Target, ribosome-binding factor A from Desulforamulus reducens: MSHRPERVAEAIKKEVADLIRNDIKDPRIGFVTITGVEVTRDLSFAKIFISVMGSDAHRQETLSILQKSAGYMRSEIGRRIKLRHAPELIFKLDTSLDHGTRIAEILHEINSQEAKPTHE

Starting design, an 87-residue minibinder: SIRRKIELMRLLLEELRKLAKPPGVEVVIQPGELREIKKEVKEPTDKQIAENPNDKEDRKELRKLYKEIIEILEELAEGRNARSSNQ

Modelled complex:
Amino acid sequence: MSHRPERVAEAIKKEVADLIRNDIKDPRIGFVTITGVEVTRDLSFAKIFISVMGSDAHRQETLSILQKSAGYMRSEIGRRIKLRHAPELIFKLDTSLDHGTRIAEILHEINSQEAKPTHE
Amino acid sequence: SIRRKIELMRLLLEELRKLAKPPGVEVVIQPGELREIKKEVKEPTDKQIAENPNDKEDRKELRKLYKEIIEILEELAEGRNARSSNQ
Repeated sequence: MSHRPERVAEAIKKEVADLIRNDIKDPRIGFVTITGVEVTRDLSFAKIFISVMGSDAHRQETLSILQKSAGYMRSEIGRRIKLRHAPELIFKLDTSLDHGTRIAEILHEINSQEAKPTHE
Repeated sequence: SIRRKIELMRLLLEELRKLAKPPGVEVVIQPGELREIKKEVKEPTDKQIAENPNDKEDRKELRKLYKEIIEILEELAEGRNARSSNQ
């Protein structure tokens, strides 16, 4: 029986999160949230929606890094989920409510109260 | 001021809880970023206590908020236990 796209999408979401957390060692990624995964009915493509803490430039940089790693992640997902043909991974920024931007702003304000020049 | 920092830490905790709440979302904080965030959310010092002894309740609140923020950050950085429990 073929896998339903919804179940494959949930599995991909969990495995991609694990890969970013443990296997992709690029410090520029930092703090990301996977908000959803959509898989085509024939399992050819998986759209992975992400929210990134930081500036717009940082968001685009993170997207580029993840997309460049997509081939590696595709191979790992195929092995972990035991799919004969793993879907191609397409990363997209999620521009809905962005808790990451608010968190970054709050952290910057907390830190700016401590960053008043005393020595440096 | 200590009261401004309390307000900011309450806002931060509220935003972090919103990230942890939805069951269909996977949050990833890489270890280096976790360390940087912990540095930015500094624990209140005994010096702050000594400089303003009438702020005893504010000091307690600040330490409580710091602890709660660190706990939720570490939970987010480790990932959901549901996947770990399944292995």

The site on the target comprises a strand from F31 to T35, a helix bearing K13, A17 and R21, and another helix running through H99 to N111. The binder pairs its own strand with the target's and lays its first helix along the H99 helix. All structures and binding effects here are computed, not measured. Each variant is made from and compared with the incumbent, the best design so far.

Problem. Explain what E26D+E78Q does to binding.

Solution. It is predicted to impair binding, so the starting design stays. In the binder's strand, D26 keeps the backbone pairing with target I34 and the contact with A17, but no longer reaches target K13. Binder position 78, in the third helix, only grazes target R21 either way. The shorter side chain at 26 is the likelier cause.

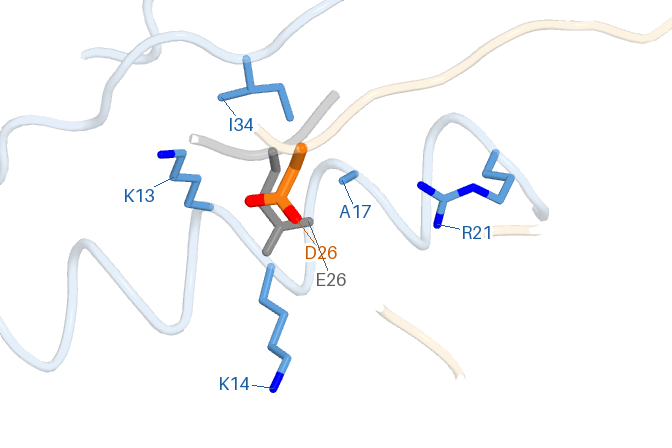
E26D beside target K13, A17 and I34, with the old side chain gray, the new one orange and target residues blue. The close-ups each come from a single predicted structure, whose polar contacts are dashed; the text counts only contacts that most of the models share.

Problem. Classify binding after L11E+I29L as increased, decreased or unchanged.

Solution. Decreased, by prediction; the incumbent stands. In the binder's first helix, E11 still touches target I106 and adds a salt bridge to R102. Binder strand residue 29 stays against target F31, but binder Q30 loses its backbone pairing with target G30. The new bridge may not repay that loss and the cost of placing a charge beside isoleucine.

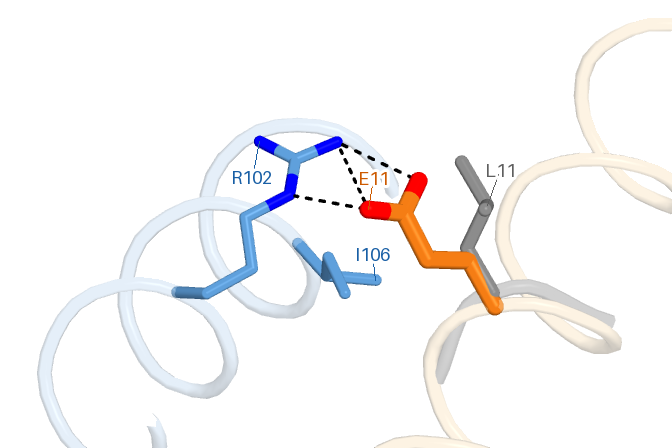
L11E with target R102 and I106.

Problem. In brief, what is the expected effect of L19D+E26P?

Solution. It is expected to diminish binding greatly, and is discarded. Binder L19, in the first helix, lay against target F31, H99 and I103, while binder E26 paired with target I34. The variant has no reliably modelled placement. Plausibly, aspartate resists burial and proline, lacking a backbone NH, disrupts strand pairing.

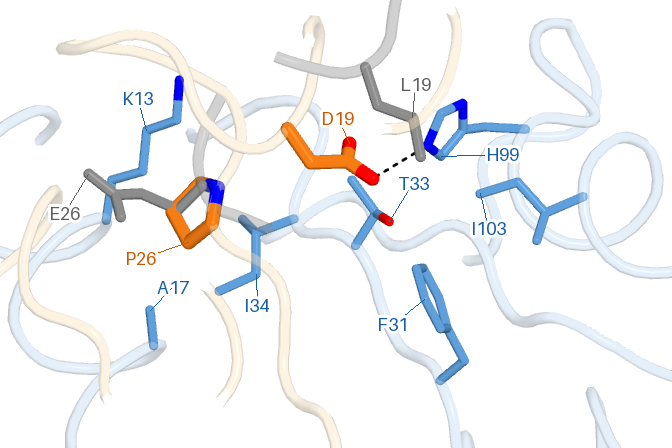
L19D and E26P with target F31, I34, H99 and I103.

Problem. Is binding better after E15Q+G24D, or not?

Solution. Not better; predicted binding is about the same, and the incumbent remains. Like the glutamate, Q15 in the binder's first helix hydrogen-bonds to target H99 and touches R102 and I103, suggesting that charge is dispensable here. Binder loop residue 24 keeps its backbone hydrogen bond to target K13. Binder L16 leaves target I103 at little apparent cost.

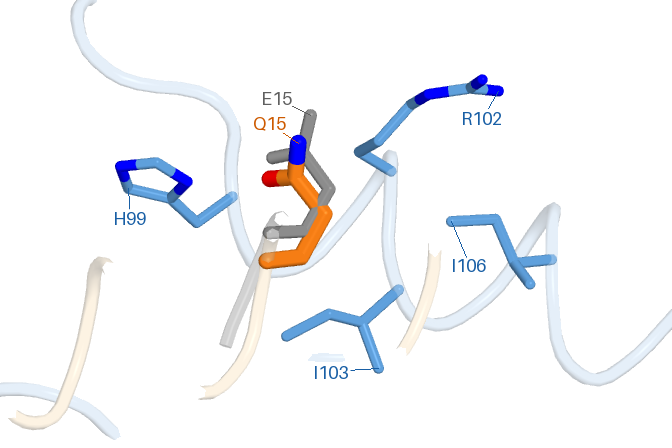
E15Q with target H99, R102 and I103.

Problem. Should L12I+I37E+K42V go into an affinity-maturation round?

Solution. No; it is predicted to undermine binding severely. Binder L12 met target I103 and L107 from the first helix, and binder I37 met target F31 and L107 from the second; binder K42 had no lasting contact. No dependable complex emerges. A charge on this hydrophobic patch is a likely culprit, though altered branching at 12 may contribute.

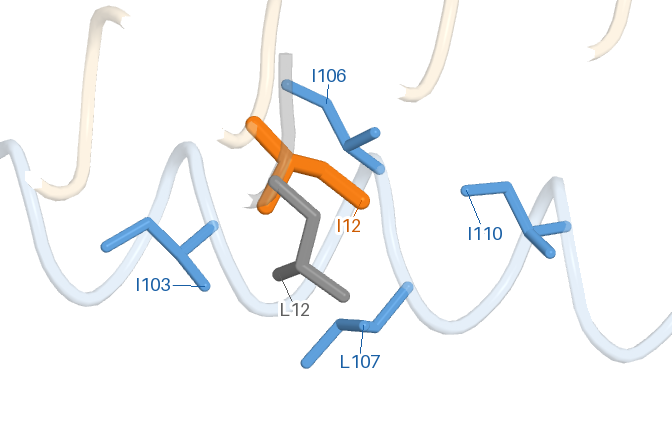
L12I with target I103, I106, L107 and I110.

Problem. Is complex formation favoured or disfavoured by R4K+L19N+R83M?

Solution. Strongly disfavoured in the prediction, so the incumbent holds. Binder N19 hydrogen-bonds to target H99 but gives up leucine's contacts with F31 and I103. In the same binder helix, K4 lacks arginine's salt bridge to target E109, while loop residue M83 makes no stable contact. Binder E15 loses its hydrogen bond to target H99, and binder K18 and I37 leave target H99 and F31 respectively, though binder L76 gains a backbone bond to target R21. Lost hydrophobic packing around position 19 probably matters most.

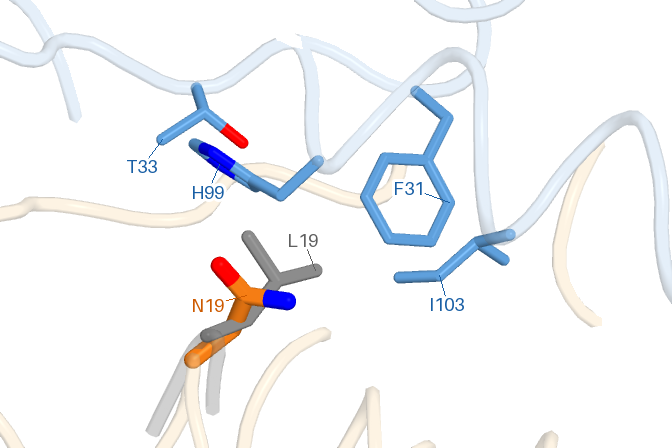
L19N with target F31, H99 and I103.

Problem. Explain what L8K+I29V+I37L does to binding.

Solution. It impairs modelled binding and is dropped. In the binder's first helix, K8 keeps contact with target E109 and I110 and takes over the E109 salt bridge from binder R4. Binder V29 and L37 still touch target F31, but L37 misses target L107. Poorer coverage of the target's hydrophobic helix face may be responsible.

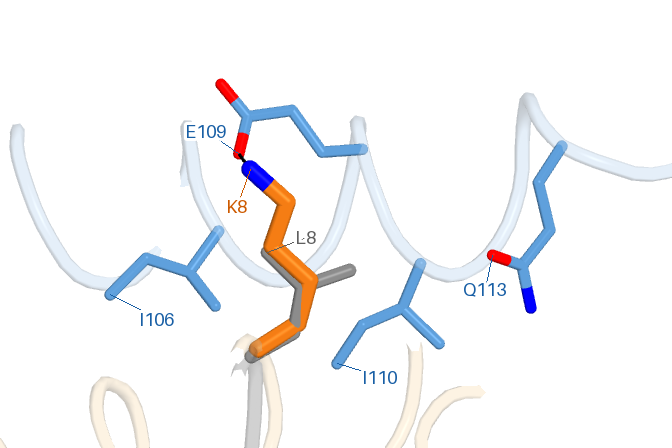
L8K with target E109 and I110.

Problem. Classify binding after E15N+E33D as increased, decreased or unchanged.

Solution. Sharply decreased, as computed; neither substitution is kept. Binder N15 still touches target R102 and I103 but loses the hydrogen bond to H99, presumably because it is too short. D33, in the binder's second helix, stays against target G30, yet binder Q30 loses its backbone pairing there. Either loss could contribute.

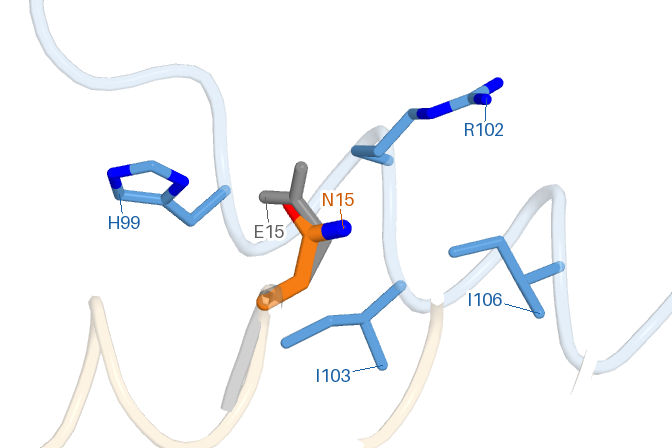
E15N with target H99, R102 and I103.

Problem. What is the expected effect of E15S+G24R?

Solution. It is expected to diminish binding, leaving the incumbent in place. Binder S15 retains target I103 but reaches neither H99 nor R102, and binder L16 also leaves target I103. Binder R24 preserves the backbone bond to target K13, so the evidence again points toward insufficient reach at 15.

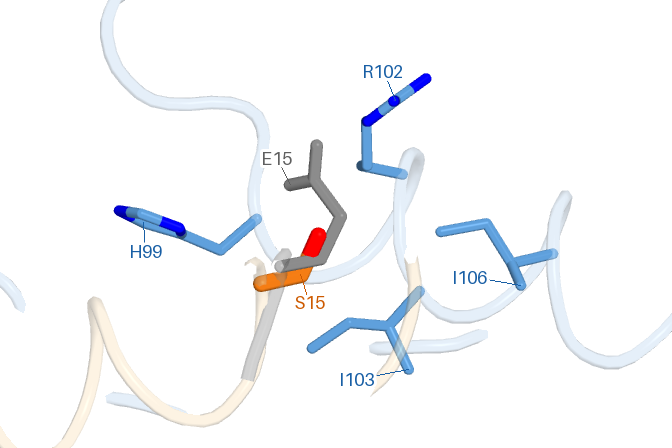
E15S with target H99, R102 and I103.

Problem. Is binding better after V28I+Q30M, or not?

Solution. Better, by prediction, and this variant becomes the incumbent. In the binder's strand, I28 keeps valine's contacts with target A17, I20, R21 and V32 and extends to I34. In the following loop, M30 trades glutamine's side-chain hydrogen bonds to the target backbone for packing against target I20 and K25, while keeping target I29 and the backbone pairing with G30. Fuller nonpolar packing may explain the gain, though neither substitution is tested alone.

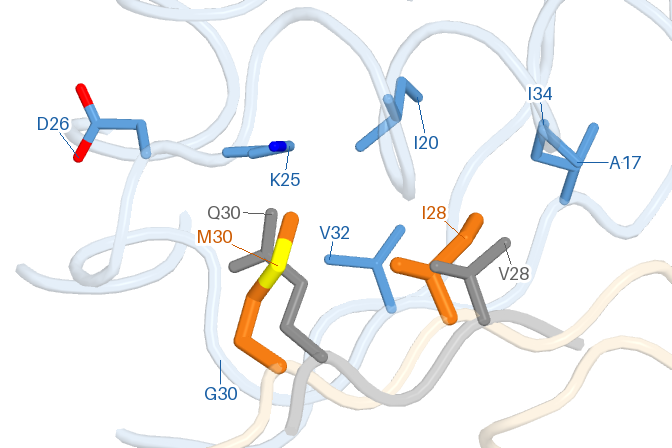
V28I and Q30M with target A17, I20, K25, G30, V32 and I34.

Problem. Should L8M+E15D+I28D go into an affinity-maturation round?

Solution. No; computed binding is far weaker, with no trustworthy bound arrangement. Binder L8 lay against target I106, E109 and I110, binder E15 bonded to target H99, and binder I28 sat among target A17, I20, V32 and I34. Burying aspartate in that last cluster is probably costly, and shortening 15 may add to the damage.

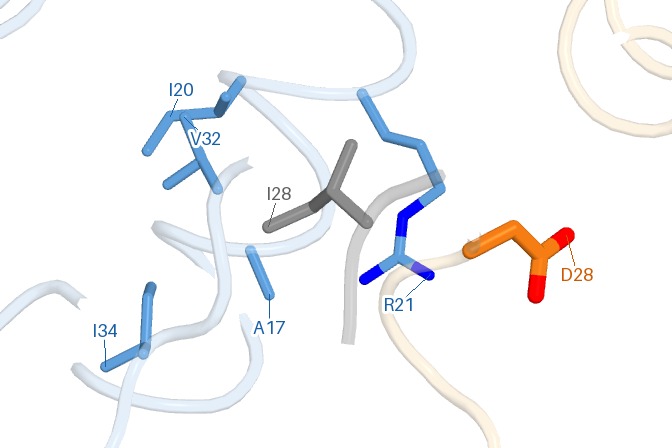
I28D with target A17, I20, R21, V32 and I34.

Problem. Is complex formation favoured or disfavoured by P22E+E40Q+N52Y?

Solution. Favoured in the prediction, and all three substitutions join the incumbent. Binder loop position 22, previously unengaged, now touches target L97 and hydrogen-bonds to H99. In the second helix, binder Q40 only brushes target L107, I110 and N111, whereas glutamate rested against N111. Binder loop position 52 has no lasting contact either way. The new contacts at 22 are a plausible but unproven cause.

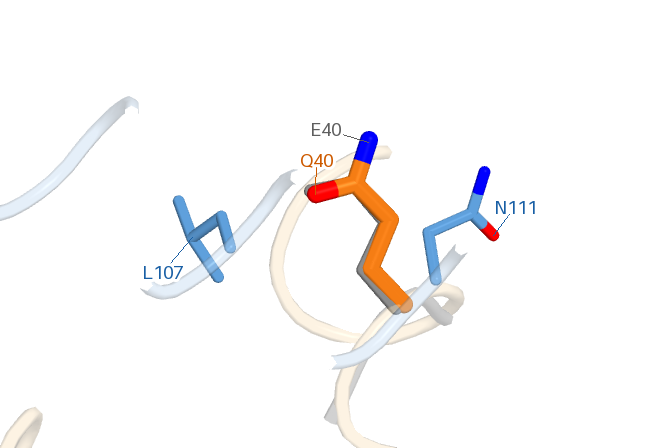
E40Q with target L107 and N111.

Problem. Explain what Q48N+E51A does to binding.

Solution. It enhances predicted binding and is carried forward. Both positions lie in the binder's second helix, and neither engages the target before or after, so their own contacts offer no explanation. Elsewhere, binder K5 gains a hydrogen bond to the backbone of target I110, binder L12 reaches that same residue, and binder I37 reaches target M53, while binder E15 leaves target I103. An indirect adjustment of the fit is possible.

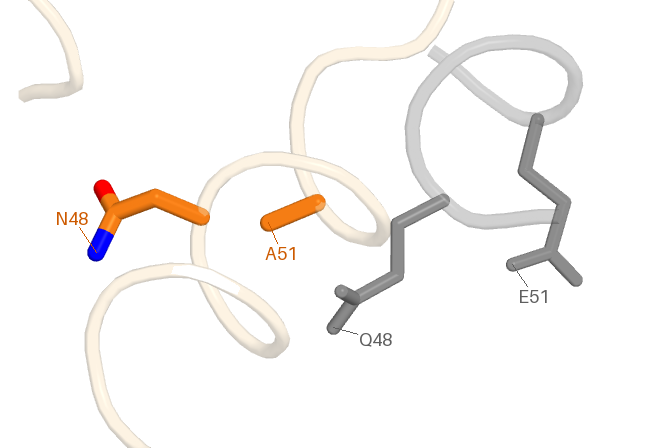
Q48N and E51A, with the old binder overlaid on the new pose and no target residue near enough to draw.

Problem. Classify binding after L11M+E68Q as increased, decreased or unchanged.

Solution. Essentially unchanged, as modelled; the incumbent stays. Binder M11 settles against target I106, which leucine only skims in the incumbent, and position 68 in the binder's third helix remains unengaged. Closer contact at 11 seems to add little.

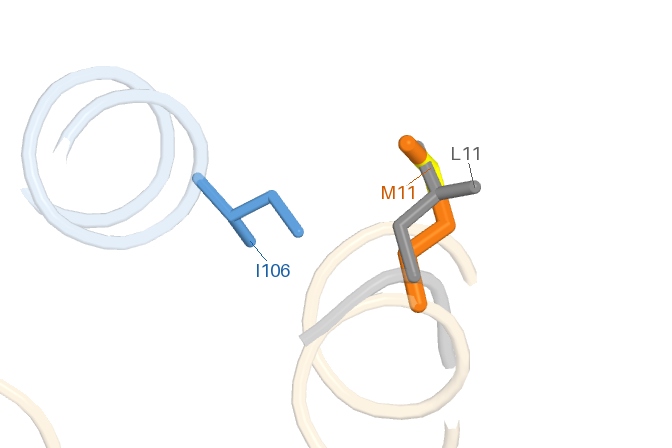
L11M with target I106.

Problem. Briefly, what is the expected effect of R4K+I29L?

Solution. It is expected to have little effect, and is not adopted. Binder K4 loses the salt bridge to target E109, while binder L29 still meets target F31. Nearby, binder V27 leaves F31, and binder M30 exchanges target K25 for R21. The salt bridge appears dispensable, and the tolerance of L29 here casts suspicion on L11E in the earlier pairing.

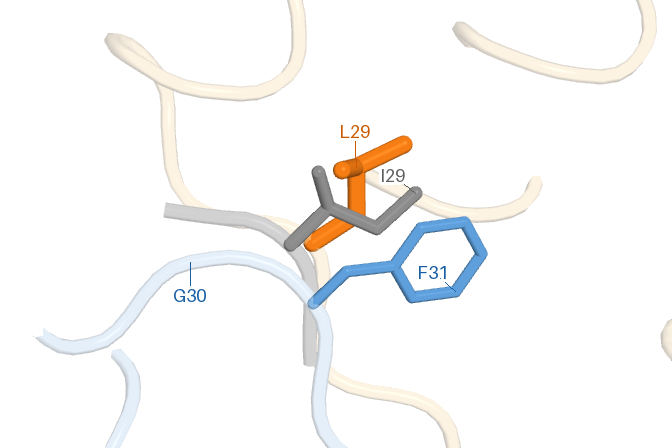
I29L with target G30 and F31.

Problem. Is binding better after K5A+K47R, or not?

Solution. Not better; it is computed to be about equal, so the incumbent is retained. A5, in the binder's first helix, loses lysine's hydrogen bond to the backbone of target I110. R47, in its second helix, gains only glancing contact with target N111, Q113 and A115. The lost bond seems to contribute little.

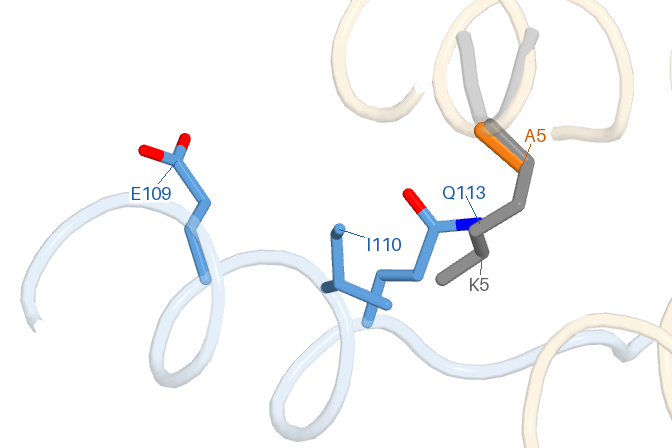
K5A with target E109, I110 and Q113.

Problem. Should R4M+L8I go into an affinity-maturation round?

Solution. No; it is predicted to undermine binding. Binder M4 loses the bridge to target E109 and disengages, while binder I8 still meets target E109 and I110. Binder L12 shifts from target I103 to I106, and binder I37 and P44 leave target M53 and N111 respectively. Since losing the bridge was tolerated before, isoleucine's branching near the backbone may be unsettling the helix's fit, though M4 could share the blame.

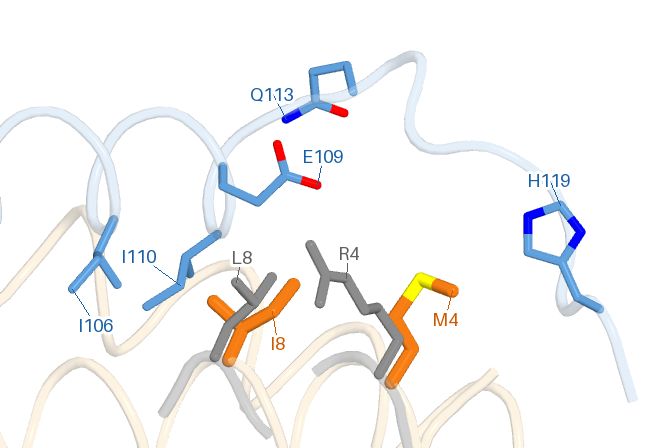
R4M and L8I with target I106, E109, I110 and Q113.

The best design overall carries P22E+V28I+Q30M+E40Q+Q48N+E51A+N52Y. Its interface is confidently modelled, and it is predicted to bind far better than the starting design.

Final sequence: SIRRKIELMRLLLEELRKLAKEPGVEVIIMPGELREIKKQVKEPTDKNIAAYPNDKEDRKELRKLYKEIIEILEELAEGRNARSSNQ

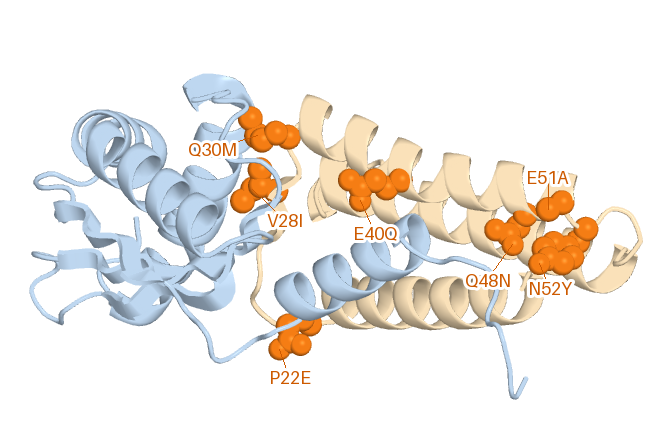
The whole final complex, with the target pale blue, the binder pale orange and side chains that differ from the start as orange spheres.

The predictions favour a binder that joins the target's strand and covers the hydrophobic surfaces beside it. Binder positions 26, 28 and 30 pair through their backbones with target I34, V32 and G30. The preferred side chains are glutamate at 26, long enough to reach target K13 and K14, and isoleucine at 28 together with methionine at 30. An aliphatic residue at binder 29 covers target F31.

Along the target's H99 helix, the predictions favour leucines at binder 8, 12 and 19 and isoleucine at 37, which together cover target F31, H99, I103, L107 and I110. Binder 15 suits glutamate or glutamine, either of which can hydrogen-bond to target H99. Glutamate at binder 22 may help by extending the interface to target L97, whereas binder 4, 5 and 24 appear more tolerant.

The changes to avoid, each inferred from combined substitutions, are charged or polar residues at binder 8, 11, 19, 28 and 37, shorter side chains at 15 and 26, and proline in the pairing strand. In these predictions, a new salt bridge or hydrogen bond does not make up for lost hydrophobic packing.